# Reading an antibody interface against a DUF448 protein

The target is a DUF448 domain-containing protein from the Terrabacteria group, possibly one domain of a longer chain.

Target sequence: MKKIPMRRCLVSGEMLPKKELLRIVKTPDGHLKVDATGKLNGHGGYLKKDFQILEMAIKRKTLEKVFGMPVEATLYEEIKRLI

The binder is an antibody Fv with a heavy and a light chain.

Starting design: VH: QVQLQESGPGLVKPSETLSLTCTVSGGSVNNPYDVWGWIRQPPGKGLEWIGSISFDGGTNYNPSLKSRVTISVDTSKNQFSLKMNSMTAADTAVYYCARKSLEIVAGGDDEDVSEVFYWGQGTLVTVSS VL: QSALTQPPSVSGAPGQRVAISCTGSSANIGGEIYVHWYQQLPRTAPKLLIYGDDKRASGVPDRFSGSQSGTSASLVITGLQPEDEADYFCQSFDIKLRMPVFGTGTKVTVL

A model of the two together, with the target as the first chain:
Amino acid sequence: MKKIPMRRCLVSGEMLPKKELLRIVKTPDGHLKVDATGKLNGHGGYLKKDFQILEMAIKRKTLEKVFGMPVEATLYEEIKRLI
Amino acid sequence: QVQLQESGPGLVKPSETLSLTCTVSGGSVNNPYDVWGWIRQPPGKGLEWIGSISFDGGTNYNPSLKSRVTISVDTSKNQFSLKMNSMTAADTAVYYCARKSLEIVAGGDDEDVSEVFYWGQGTLVTVSS
Amino acid sequence: QSALTQPPSVSGAPGQRVAISCTGSSANIGGEIYVHWYQQLPRTAPKLLIYGDDKRASGVPDRFSGSQSGTSASLVITGLQPEDEADYFCQSFDIKLRMPVFGTGTKVTVL
């Protein structure tokens, strides 16, 4: 029985349809990547596709807190392009 | 483990602001995998979700209450709080704090999850002159 | 606000079967969204009973079962016991309101 896949946005805490979210993955080799396809291996978290959410994530260092590592500006640039 | 305890006044005068605090023990409000919420139950009636706050400070409110509700988190005290302005007799209820937790339902780990509540003890708030 | 509809009360003798309906809309139960159930014993907080339509929470006896079809869900208690006398609430998520929604509650009385 198939349900609508829902995930929690790391910034807002809101449950949203998975299609409204971007998956961010810490790959096994220790890099943070945007997983646009859902096929990347690794520990993942989700962000709503929304510029205000991205701004909050940057300001509050949400991804750093969740993944326990620094986040490079290039990751934020990639997220921005996919919103 | 994780336990939730509400505290605050049991009596509030009409038009005044309710202020409640939820103390978390056996876990941290700063846990990135938890969301903290408030739910109320008028005497002899059903449950009404008020709102929630993420570890990171993101808030979501019931649209019918949004104009008078503020939820906040205080990581130094391991607490989260509810303020509700302009209280009326219709706001008399038991107020619960709650942890919104993700549970795995089917198909493996991250693919099929659902959000459930684990509740505090509740505190009666009466709005009366 | 939007609520899921439940009968106000049901009753049964010990050992009997009772069923509690929970009816929503296409924005919640009917929209392929999970349903959860909570048991609220007298003068206590609600406690998770059934999640994900039909999964029992830890420690919940197998005489409790849940199901979902269309815009409705059902909680069934077989072998009714005196300690099952409680209020029961369903819960879903409303995708249009983007918030949790609860049922109106059902009091189960054991005769």

The site runs from the target's lysine-rich N-terminus through strands bearing Arg8 and Met15, and takes in the Val11–Ser12 loop and helical residues including Arg60 and Lys65. Numbering is sequential along each chain, with no antibody scheme applied, and binder residues are marked heavy or light.

All structures and binding outcomes here come from prediction, not from an assay. Each candidate is built on and compared with the incumbent, the best design so far.

## 1. Heavy Ser54Asp

Heavy Ser54Asp, placed in the starting design, shifts predicted binding very unfavorably. The serine, in CDR-H2, hydrogen-bonds to the backbone of target Val11. With aspartate, no reliable binding arrangement emerges. A larger, charged group that cannot donate a hydrogen bond probably suits this spot poorly.

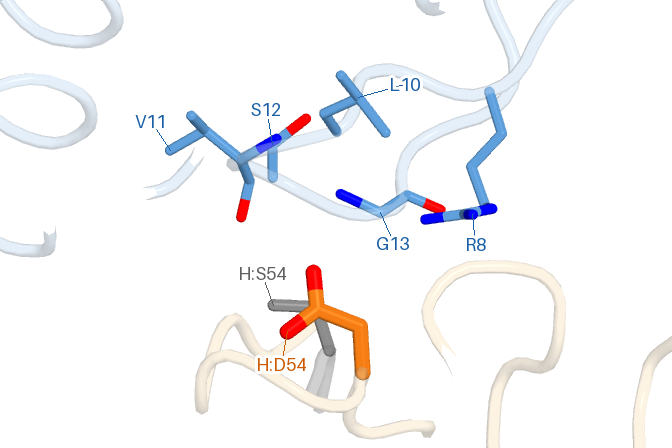
Heavy Ser54Asp near target Val11, Ser12 and Gly13, with the old side chain gray, the new one orange and target residues blue. Dashes in these pictures mark polar contacts in a single prediction; some don't hold up in repeat predictions, and the text doesn't count them.

## 2. Heavy Ser54Pro

With heavy Ser54Pro, the binder is predicted to underperform the incumbent. Proline rests against target Ser12 and Gly13 but loses the bond to Val11, while heavy Asp110 gains one to target Tyr46. The new contacts apparently cannot replace the serine hydroxyl.

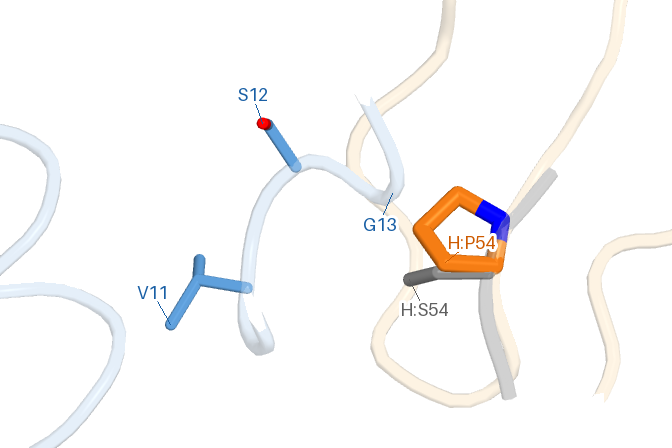
Heavy Ser54Pro beside target Val11, Ser12 and Gly13.

## 3. Heavy Leu102Ile

The heavy Leu102Ile variant performs on par with the incumbent in the model. Leucine, in CDR-H3, lies against target Arg8 and Met15. Isoleucine keeps only Arg8, and light Glu32 gains contact with target Ile4. A similarly sized aliphatic residue seems adequate, though leucine stays.

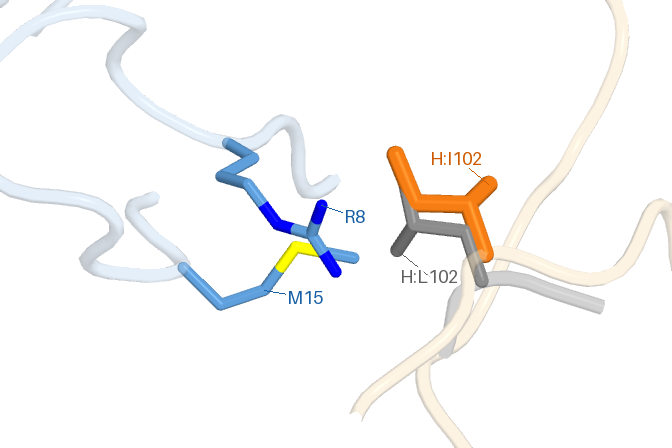
Heavy Leu102Ile with target Arg8 and Met15.

## 4. Heavy Leu102Tyr

If you make heavy Leu102Tyr, predicted binding goes down. Tyrosine holds no consistent contact with the target, giving up both Arg8 and Met15, although heavy Pro32 now meets target Val66. The ring may be too large for a space that accepts leucine or isoleucine.

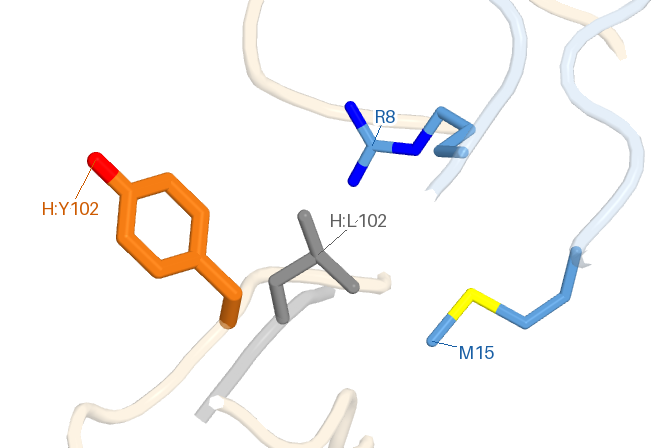
Heavy Leu102Tyr with target Arg8 and Met15.

## 5. Light Arg98Asp

Engineered into the incumbent, light Arg98Asp greatly loosens predicted binding. This CDR-L3 arginine forms salt bridges with target Glu14 and Glu20 and leans on Leu16, despite the like charge of Lys48 nearby. The aspartate candidate has no dependable pose, plausibly because attraction to the glutamates becomes repulsion.

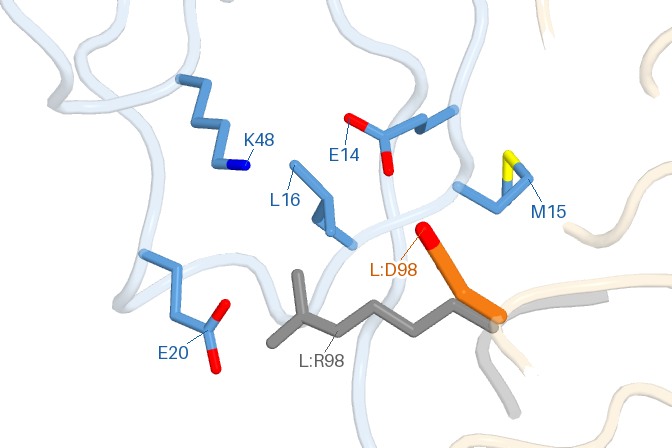
Light Arg98Asp among target Glu14, Leu16, Glu20 and Lys48.

## 6. Heavy Tyr33Arg

Placing heavy Tyr33Arg in the incumbent shifts predicted binding favorably. The CDR-H1 tyrosine hydrogen-bonds to target His43 and, through its backbone, to Arg8. Arginine keeps only the backbone bond, and light Ile33 gains contact with target Met6. These changes do not clearly explain the improvement. This candidate becomes the incumbent.

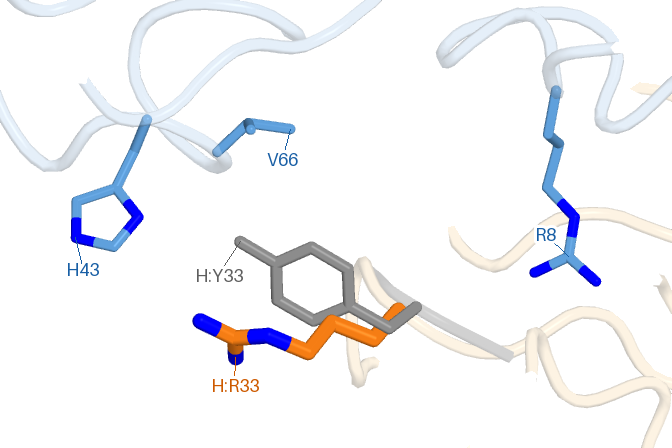
Heavy Tyr33Arg near target Arg8, His43 and Val66.

## 7. Heavy Asp56Tyr

With heavy Asp56Tyr, the binder is predicted to underperform the incumbent badly. The CDR-H2 aspartate sits against target Arg60 and Thr62, hydrogen-bonds to Thr62 and forms a salt bridge with Lys65. Tyrosine keeps a backbone bond to Arg60 and touches Leu10 and Thr62, but loses the polar side-chain links. Heavy Phe55 also leaves target Val66, suggesting that the bulky ring disturbs the loop's fit.

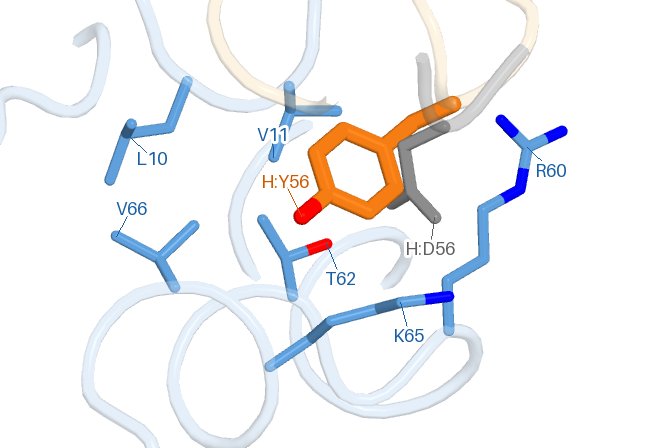
Heavy Asp56Tyr among target Leu10, Arg60, Thr62 and Lys65.

## 8. Heavy Phe55Ile

The heavy Phe55Ile variant is modelled as roughly equal to the incumbent. Phenylalanine lies against target Lys65 and Val66, whereas isoleucine only grazes Arg60 and Lys65. Elsewhere, heavy Pro32 meets target Lys65, heavy Arg33 bonds to the target Gly44 backbone, and heavy Asp110 reaches target Arg23. These gains may offset the loss, and phenylalanine is retained.

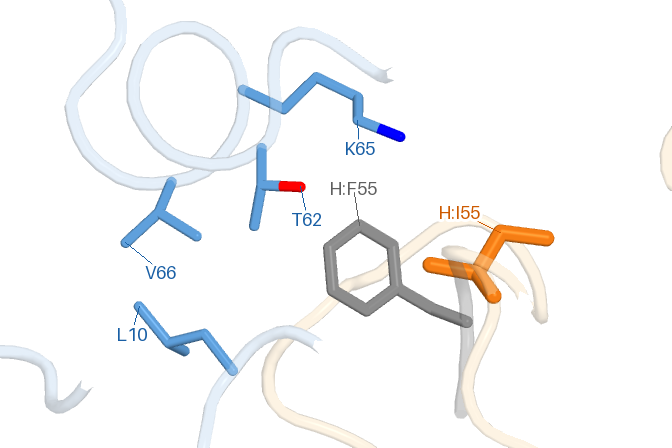
Heavy Phe55Ile near target Thr62, Lys65 and Val66.

## 9. Heavy Glu115Arg

Make heavy Glu115Arg, and expected binding falls sharply. The CDR-H3 glutamate forms a salt bridge with target Arg8 and rests against Met15. With arginine, the model cannot place the binder with confidence. Setting a positive charge opposite Arg8 is the likely problem.

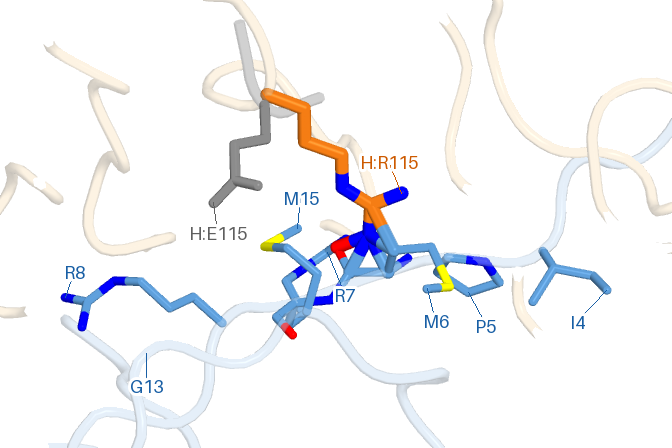
Heavy Glu115Arg near target Arg7, Arg8 and Met15.

## 10. Heavy Ser54Leu

Introduced into the incumbent, heavy Ser54Leu weakens predicted binding severely. Leucine contacts target Val11, Ser12 and Gly13 but cannot make serine's hydrogen bond. Heavy Asp56 gains a salt bridge with target Arg60, yet loses its backbone bond there, its packing against Thr62 and its bridge to Lys65. Together with aspartate and proline, this suggests that the position needs a small hydrogen-bond donor.

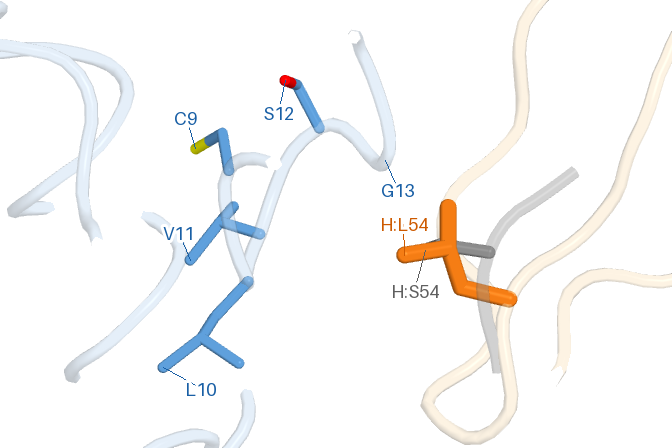
Heavy Ser54Leu against target Val11, Ser12 and Gly13.

## 11. Heavy Lys100Gln

Heavy Lys100Gln, placed in the incumbent, shifts predicted binding strongly for the better. Both residues at this CDR-H3 position bond to target Arg8 through their backbone. Light Glu32 gains contact with target Ile4, while light Ile33 loses target Met6. The contacts hardly account for so large a gain, but removing a positive charge near Arg8 may relieve repulsion. This candidate is the new incumbent and also carries heavy Tyr33Arg.

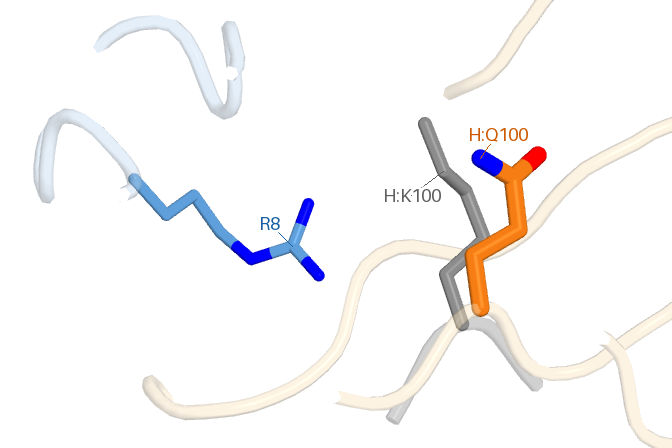
Heavy Lys100Gln beside target Arg8.

## 12. Heavy Asp56Ala

With heavy Asp56Ala, the binder is expected to perform like the incumbent. Alanine gives up aspartate's links to target Arg60, Thr62 and Lys65 and touches Val11 instead. Heavy Phe55 picks up target Thr62, and heavy Pro32 loses target Val66. Aspartate stays, but its polar contacts appear dispensable, so tyrosine's penalty more probably reflects bulk.

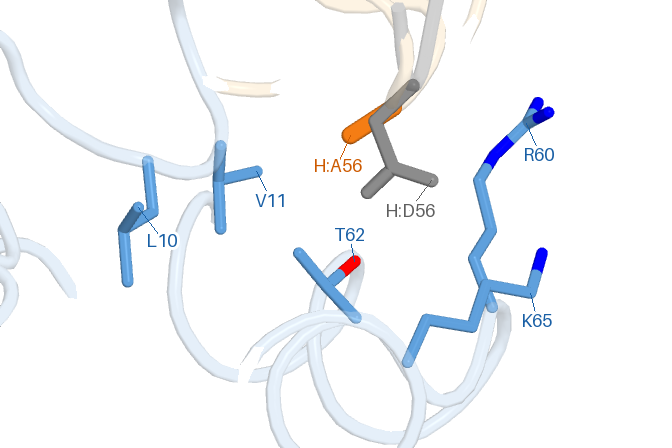
Heavy Asp56Ala among target Val11, Arg60, Thr62 and Lys65.

## 13. Light Ile95Met

Against the target, light Ile95Met performs on par with the incumbent by prediction. The CDR-L3 isoleucine only brushes target Met6, while methionine settles against Met6 and Pro17. Light Arg98 also no longer sits close to target Lys48. These apparent gains bring no clear benefit, and the substitution is not kept.

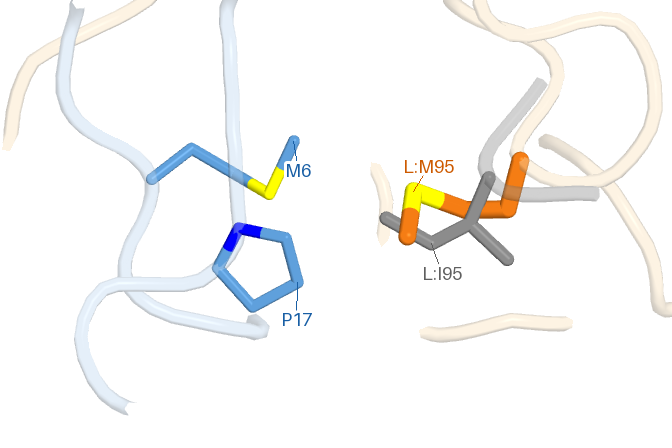
Light Ile95Met with target Met6 and Pro17.

## 14. Light Glu32Gly

If you make light Glu32Gly, computed binding stays put. The CDR-L1 glutamate lies along target Met1 through Ile4. Glycine loses that packing but keeps the backbone-to-backbone hydrogen bond with Ile4, and light Ile33 regains target Met6. The main chain may matter more than the side chain here. The incumbent stands.

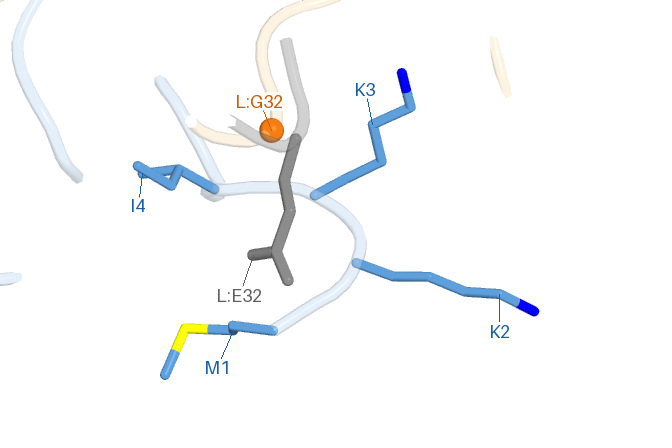
Light Glu32Gly along target Met1, Lys2, Lys3 and Ile4.

## 15. Light Tyr34Glu

Engineered into the incumbent, light Tyr34Glu preserves predicted binding. Tyrosine and glutamate both rest against target Lys3 from CDR-L1, and no salt bridge appears despite the new charge. The contact seems not to require a ring, and tyrosine remains.

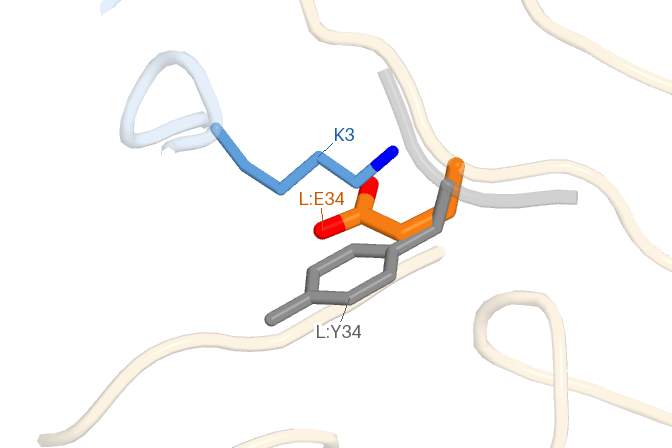
Light Tyr34Glu beside target Lys3.

## The best design and what the target wants

The best design overall carries heavy Tyr33Arg/Lys100Gln. It is predicted to bind far better than the starting design, with a confidently modelled interface.

Final design: VH: QVQLQESGPGLVKPSETLSLTCTVSGGSVNNPRDVWGWIRQPPGKGLEWIGSISFDGGTNYNPSLKSRVTISVDTSKNQFSLKMNSMTAADTAVYYCARQSLEIVAGGDDEDVSEVFYWGQGTLVTVSS VL: QSALTQPPSVSGAPGQRVAISCTGSSANIGGEIYVHWYQQLPRTAPKLLIYGDDKRASGVPDRFSGSQSGTSASLVITGLQPEDEADYFCQSFDIKLRMPVFGTGTKVTVL

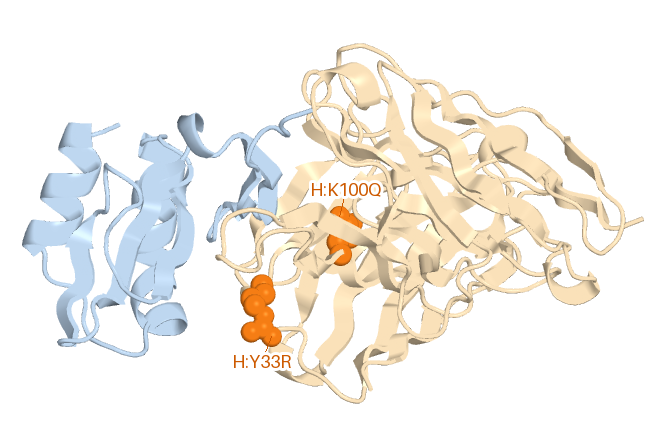
The whole final complex, with the target pale blue, the binder pale orange and the side chains that differ from the start as orange spheres.

Around target Arg8, the predictions favor an acidic partner at heavy 115, a leucine-sized aliphatic residue at heavy 102 and neutral glutamine over lysine at heavy 100. They also favor arginine over tyrosine at heavy 33, so positive charge must be judged position by position. Elsewhere they favor a small hydroxyl at heavy 54 for the target Val11 backbone, and a positive side chain at light 98 facing target Glu14 and Glu20.

Heavy 55 and light 32, 34 and 95 tolerate the substitutions tried, and heavy 56 accepts either aspartate or alanine. The changes to avoid, by these predictions, are reversing the charge at heavy 115 or light 98, replacing the serine at heavy 54, and putting a bulky aromatic ring at heavy 56 or 102.